Engineer: The target is a CdiI immunity protein domain-containing protein from Actinomycetes, possibly just one domain of it. Its site is mostly helical, mixing aromatic and aliphatic side chains with acidic ones.

Target sequence: MISEGLQDFLTSYCGADEDMAETRRIMQGEAGAYFAPWLKPELDAAIADQSVSPEQARYLMSRRFGNAEEVAEWLAGLRREWFG

Starting nanobody: EVQLVESGGGLVQPGGSLRLSCAASGFTSTNYHDAWFRQAPGKEREGVSGINNRFGYTYYADSVKGRFTISSDNAKNTVYLQMNSLRPEDTAVYYCARKDRASLDTHYLEDFAYWGKGTLVTVSS

Computed backbone of the complex, before any changes:
């Protein structure tokens, strides 16, 4: 189960209405450095464990996925873009 | 009824300091972003600084970095802007704003749903 902090982050900044190209730009700067100490390990764990279900992704972010693996792949894309 | 009320504006000489306050009331949201904007005569309103209540992340416009500090006191539902080393170009009406949908930066006016009435800061000899 992902933390309340990660749930709040996904809901706040990764929703379907969010401009993800702008979020990428911001997260590649000072904001990413600020969040990395806690966010990076939590993303890594969520990706590895596939712990975000399609239902959770829809609830938290209003995004639709076919299965937990697809959610993990999408999160891995963000993690790579933001933190390398 | 939700309300944001700014205070602390006034007349100050160049190099001086002021501390603005923004008191929030009536809000029920627990995940929000507060920001300060300013508008000088004849100019568009621009973002100055912002703070995320959930995560504590702050940021600043380049023009004020190192001189201004945003902070919050959650117990008082109040956000502050400490303005040091003030310059004549800082003269403006300063507005407090709240976005009940989080944001990582404060550059976009249209993202903010709630605004105070503003407090005037005049930096002049």
């Amino acid at each position: 189960m992902i933390s309340e902090g990660l749930q709040d982050f996904l809901t706040s900044y990764c929703g379907a209405d969010e401009d993800m190209a702008e979020t990428r730009r911001i997260m590649q700067g000072e904001a990413g450095a600020y969040f990395a100490p806690w966010l990076k390990p939590e993303l890594d764990a969520a990706i590895a464990d596939q712990s975000v279900s399609p239902e959770q992704a829809r609830y938290l972010m209003s995004r639709r996925f076919g299965n937990a693996e697809e959610v993990a792949e999408w999160l891995a894309g963000l993690r790579r873009e933001w933190f390398g | 009824e939700v309300q944001l009320v700014e205070s602390g504006g006034g007349l100050v000489q160049p190099g001086g300091s002021l501390r603005l306050s923004c008191a929030a009331s009536g809000f029920t949201s627990t995940n929000y972003h507060d920001a300060w904007f300013r508008q000088a005569p004849g100019k568009e309103r621009e973002g100055v600084s912002g703070i995320n209540n959930r995560f504590g992340y702050t940021y600043y416009a380049d023009s004020v970095k190192g001189r201004f500090t945003i902070s919050s006191d959650n117990a008082k539902n109040t956000v502050y802007l400490q303005m040091n080393s003030l310059r004549p170009e800082d003269t403006a009406v300063y507005y407090c704003a709240r976005k009940d949908r989080a944001s990582l930066d404060t550059h976009y006016l249209e993202d903010f749903a709630y605004w105070g009435k503003g407090t005037l800061v005049t930096v002049s000899s």

Analyst: Nothing here is made or tested, so structures and binding effects alike are predictions. Numbering is sequential along each chain, with no antibody scheme. The binder's F55 lies against target D8, F9, Y13, F35 and W38, its Y57 against target A31, Y34 and F35, and its L104 against target Y13, I26, M27 and F35.

Engineer: Would L to Y at position 104, in CDR3, be a step backward for this binder?

Analyst: Yes, predicted binding worsens. Leucine fits among four largely hydrophobic target residues, whereas the tyrosine candidate cannot be placed reliably. A large ring with a polar tip may suit that patch poorly. The parent sequence stays.

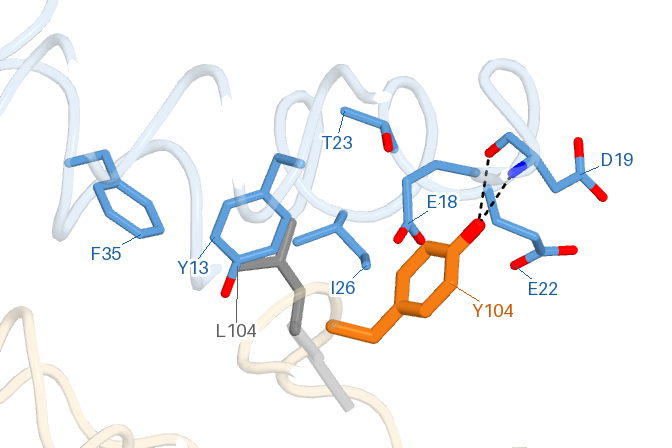
L to Y at position 104 near target Y13, I26 and F35, with the old side chain gray, the new one orange and target residues blue. In every panel, a dashed line is a polar contact in that particular model; the text counts only contacts that most of the models share.

Engineer: After A to M at position 102 and Y to A at 108, both in CDR3, how well does it bind?

Analyst: Better than before, by prediction, so this becomes the parent sequence. Alanine 102 rests on target Y13, while methionine only brushes S12 and Y13. Position 108 loses a faint contact with target E22. These contacts don't explain the gain, and neither mutation can be credited alone.

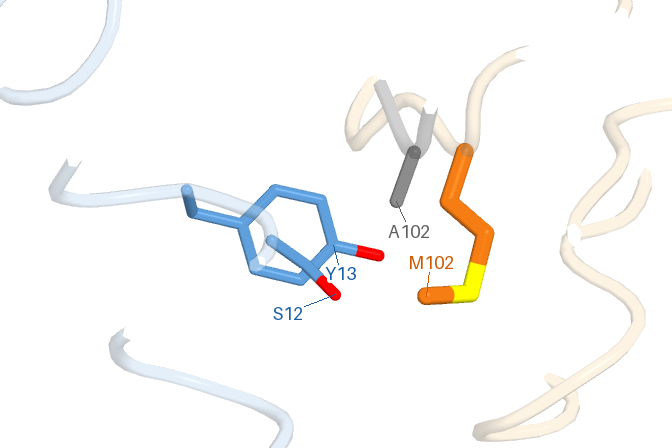
A to M at position 102, beside target S12 and Y13.

Engineer: Do L to E at position 104 and D to W at 105 gain affinity?

Analyst: No, they sharply reduce predicted affinity and are dropped. Both original residues touch target I26, and the candidate has no dependable pose. Burying a carboxylate in leucine's hydrophobic patch is plausibly costly, though the bulky tryptophan may contribute.

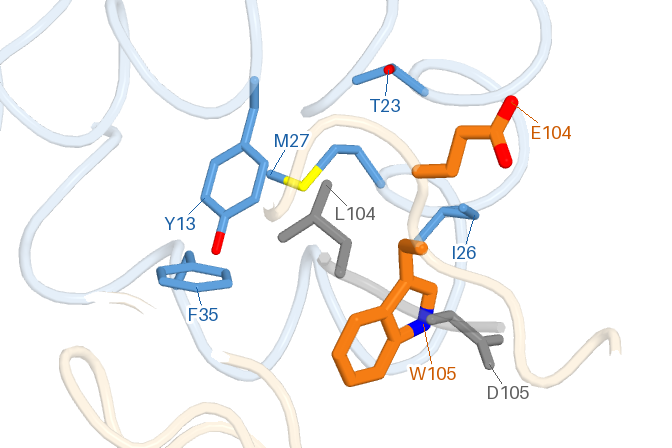
L to E at position 104 and D to W at 105, overlaid on the parent pose near target Y13, I26 and M27.

Engineer: Would N to D at position 52, in CDR2, be a step backward?

Analyst: No, a predicted step forward, and it is kept. Asparagine hydrogen-bonds to target Y13, while the similarly sized but negative aspartate only grazes it in this model. The contacts leave the improvement unexplained.

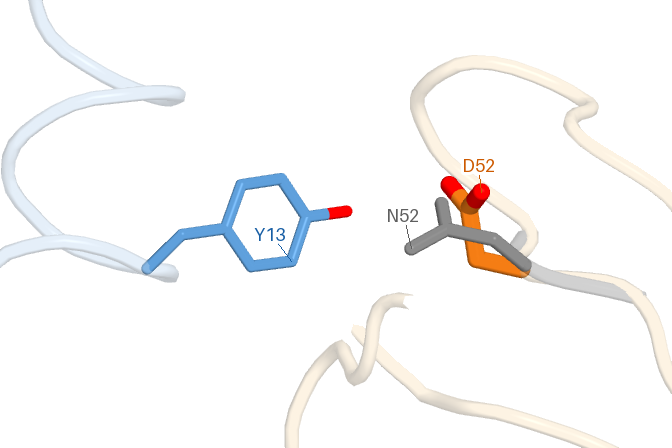
N to D at position 52, beside target Y13.

Engineer: After F to H at position 55 and Y to W at 57, both in CDR2, how well does it bind?

Analyst: Far less well, the predictions say, so the parent sequence stands. Binder F55 nestles among the target's aromatic rings, and Y57 hydrogen-bonds to the backbone of target A31. No convincing arrangement replaces that. Histidine may be too polar for the cluster, or tryptophan too broad beside it.

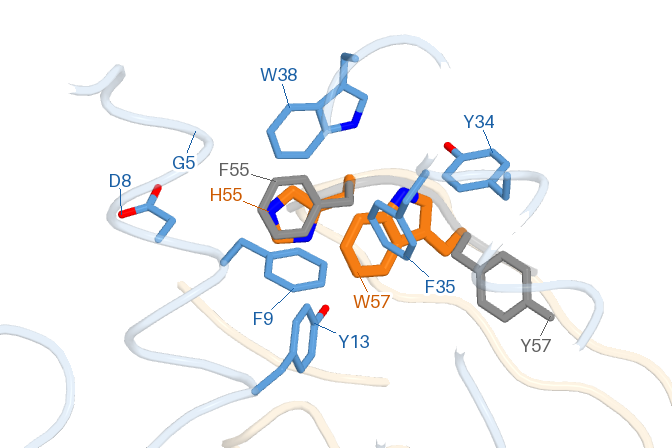
F to H at position 55 and Y to W at 57, overlaid on the parent pose near target F9, Y34, F35 and W38.

Engineer: Are D to G at position 52 and S to Y at 103, in CDR3, a gain-of-affinity pair?

Analyst: No, computed affinity falls steeply, and neither is kept. Both parent residues only skim target Y13, and the candidate's placement is uncertain, so lost contacts explain little. Glycine might loosen CDR2, or tyrosine might crowd the interface.

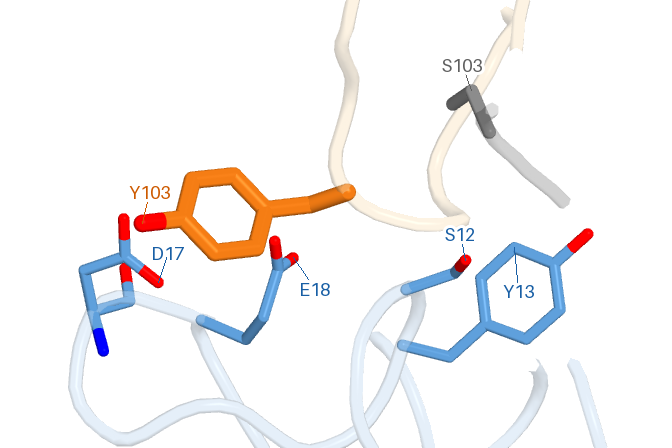
S to Y at position 103, overlaid on the parent pose near target S12, Y13, D17 and E18.

Engineer: Would N to L at position 31, in CDR1, with H to L at 107, in CDR3, set the binder back?

Analyst: No, modelled binding improves, and both carry forward. In the parent sequence, N31 has no lasting contact, while leucine packs against target D8 and T11, presumably on their carbon atoms. Position 107 makes no steady contact either way. Binder F55 also gains target G5, while framework K65 loses its salt bridge to target E30. The new packing is a plausible cause, but the two mutations aren't separated.

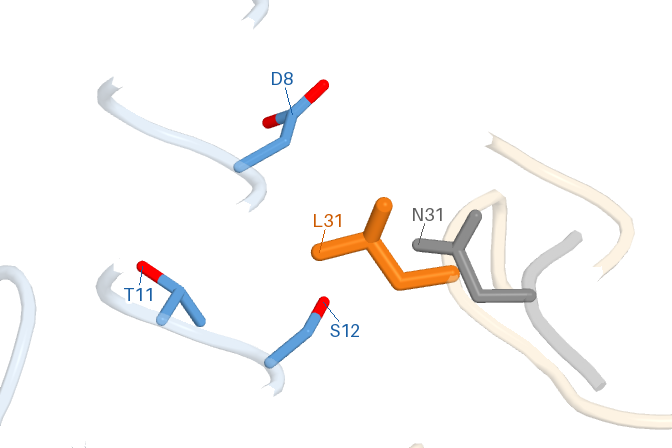
N to L at position 31, beside target D8, T11 and S12.

Engineer: After Y to A at position 57 and S to R at 103, how well does it bind?

Analyst: It is expected to bind much less well, so both are discarded. Alanine lacks the ring that covers target A31, Y34 and F35, and arginine puts a long, charged chain where serine just reaches target Y13. With no trustworthy pose, either could be responsible.

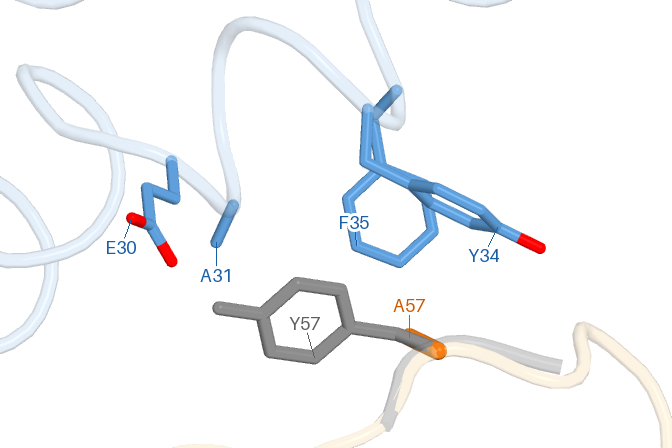
Y to A at position 57, overlaid on the parent pose near target A31, Y34 and F35.

Engineer: Do L to Y at position 31 and R to I at 54, in CDR2, raise affinity?

Analyst: No, predicted affinity drops greatly, and the parent sequence holds. Binder L31 and R54 both lean on target D8, with arginine adding a salt bridge. The candidate finds no clear binding mode. Isoleucine cannot pair with that charge, which may matter, though tyrosine could share the blame.

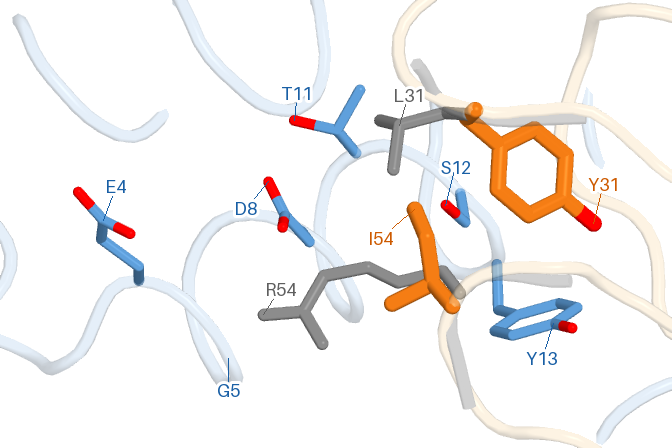
R to I at position 54 and L to Y at 31, overlaid on the parent pose near target D8 and T11.

Engineer: Would F to Y at position 55 with L to E at 104 be a step backward?

Analyst: Yes, a large one in the predictions, and neither stays. Both parent side chains press on target Y13 and F35, whereas the candidate has no reliable fit. Each mutation brings oxygen into a hydrophobic contact, where shedding water is probably costly.

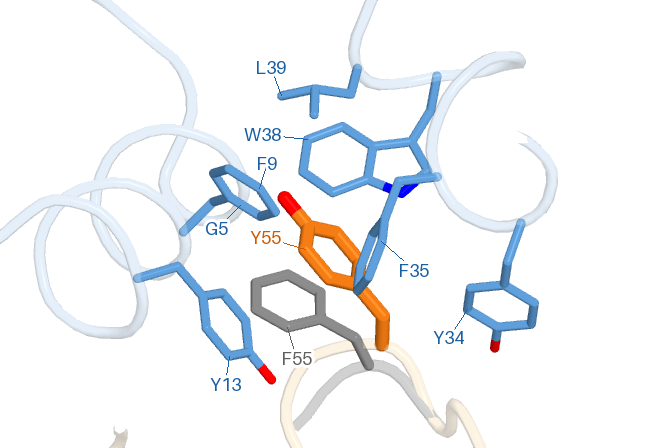
F to Y at position 55, overlaid on the parent pose near target F9, Y13, F35 and W38.

Engineer: After Y to L at position 57 and L to Y at 104, how does it bind?

Analyst: Much more weakly, as modelled, so the swap is dropped. The original residues both reach target F35, and no credible pose emerges once they trade places. Tyrosine at 104 is already unfavorable alone, and leucine at 57 may add to that by giving up aromatic packing.

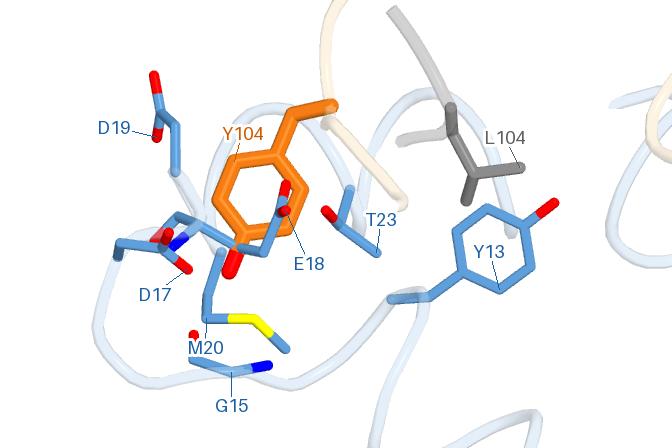
L to Y at position 104, overlaid on the parent pose near target Y13, D17, E18 and T23.

Engineer: Are R to K at position 101 and L to I at 104, both in CDR3, gain-of-affinity mutations?

Analyst: Yes, together they improve predicted affinity and enter the parent sequence. Arginine's salt bridge to target D17 gives way to lysine's light touch on D17 and E18. Isoleucine keeps target Y13, I26 and M27 but loses F35, while binder H33 gains packing on target Y13. The interface may settle differently, though neither mutation is isolated.

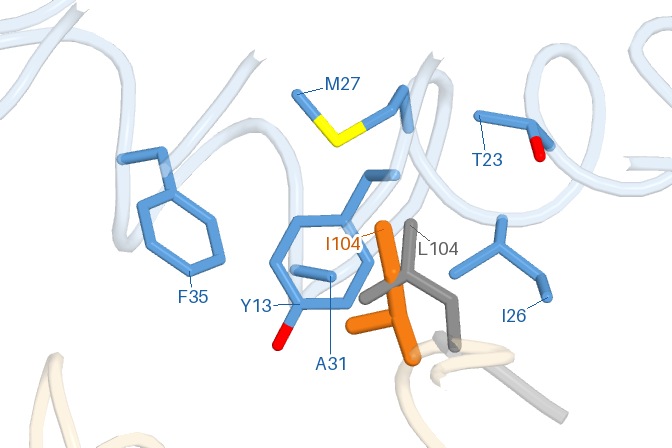
L to I at position 104, among target Y13, I26, M27 and F35.

Engineer: Would I to N at position 104 be a step backward?

Analyst: Yes, computed binding worsens greatly, so isoleucine stays. Asparagine leaves target Y13, I26 and M27 for E22. Binder H33 also loses its packing and hydrogen bond with target Y13, and binder L31 loses target T11. Since the size changes little, this suggests that the patch needs a nonpolar side chain.

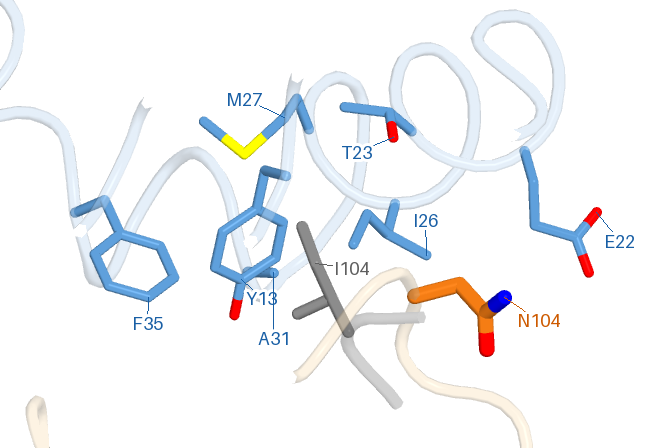
I to N at position 104, near target Y13, E22, I26 and M27.

Engineer: After Y to F at position 57 and I to E at 104, how well does it bind?

Analyst: Far less well, by prediction, and both are set aside. Phenylalanine lacks the hydroxyl that can bond to the backbone of target A31, and glutamate puts charge where isoleucine meets the hydrophobic patch. The pose is unresolved. Glutamate also appears in other poor candidates, so the hydroxyl's own worth remains unclear.

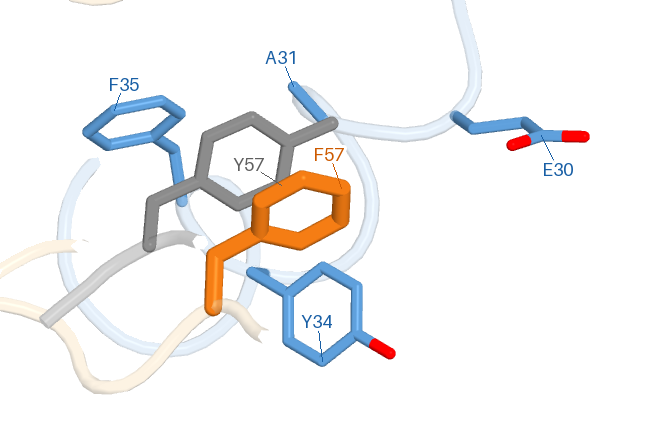
Y to F at position 57, beside target E30, A31, Y34 and F35.

Engineer: Do L to Y at position 31 and H to T at 33, both in CDR1, increase affinity?

Analyst: No, modelled affinity is much lower, and the parent sequence remains. Tyrosine trades packing on target D8 and T11 for a hydrogen bond to D8, and threonine loses histidine's hold on target Y13. Hydrogen bonds from binder D52 to target Y13 and binder Y57 to target A31 also vanish. Binder K101 gains a salt bridge to target E18 and binder I104 reaches target F35, apparently without compensating.

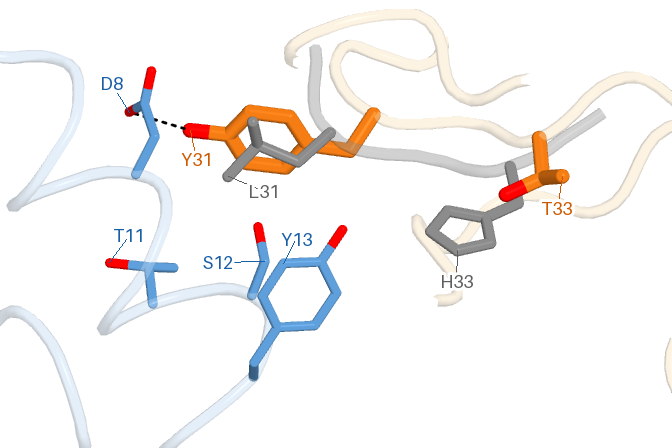
L to Y at position 31 and H to T at 33, near target D8, T11 and Y13.

Engineer: Would L to S at position 31 with M to L at 102 be a step backward?

Analyst: Yes, predicted binding weakens, so neither is adopted. Either residue at 102 packs on target S12 and Y13, but the small serine loses target D8 and T11. Binder H33 lets go of target Y13 and binder F55 of target G5, although K101 pairs with target E18. Lost packing at 31 is a likely contributor.

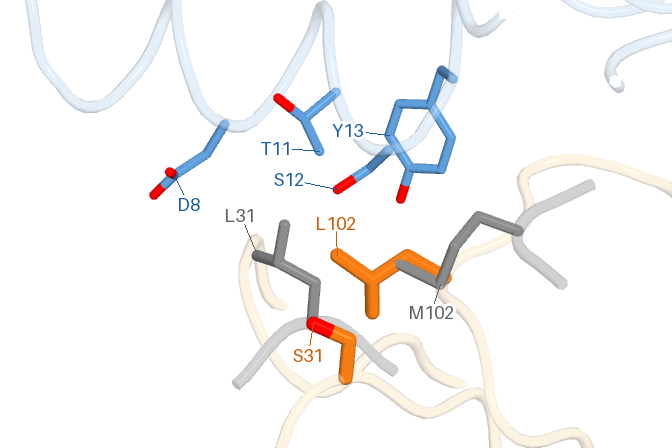
M to L at position 102 and L to S at 31, near target D8, T11, S12 and Y13.

Engineer: Is L to I at position 31 a gain-of-affinity mutation?

Analyst: No, it reduces expected affinity, and leucine stays. Isoleucine keeps target D8 but misses T11. The two are equally large and both nonpolar, so the position of the branch seems to matter.

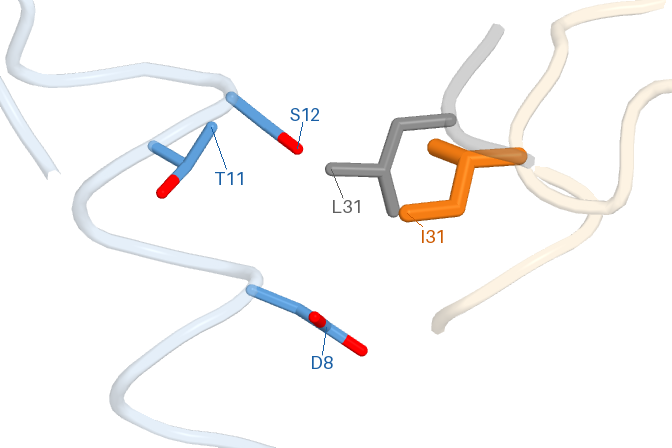
L to I at position 31, beside target D8, T11 and S12.

Engineer: Which design comes out best overall?

Analyst: The one carrying L31, D52, K101, M102, I104, L107 and A108. It is predicted to bind far better than the start, with a confidently modelled interface.

Its sequence: EVQLVESGGGLVQPGGSLRLSCAASGFTSTLYHDAWFRQAPGKEREGVSGIDNRFGYTYYADSVKGRFTISSDNAKNTVYLQMNSLRPEDTAVYYCARKDKMSIDTLALEDFAYWGKGTLVTVSS

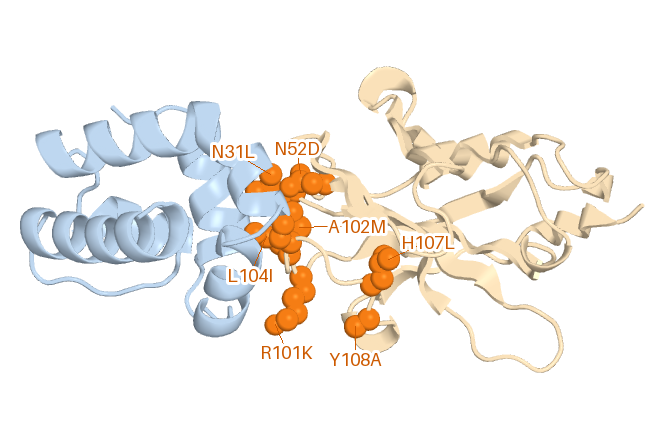
The final complex, with the target pale blue, the binder pale orange and side chains that differ from the start as orange spheres.

Engineer: What does this target want from a binder?

Analyst: The predictions favor a branched aliphatic residue at binder position 104, against target Y13, I26 and M27, and leucine at 31, spanning target D8 and T11. They favor surrounding target Y13, with hydrogen bonds from binder H33 and D52 and packing from M102. In CDR2, they favor keeping F55 in the aromatic cluster, Y57 against target A31, Y34 and F35, and R54 paired with target D8, though those three change only in double mutations.

They argue against polar, charged or bulky aromatic residues at 104, against side chains at 31 that miss target T11, and, more tentatively, against reshaping the CDR2 rings or removing the salt bridge beside them.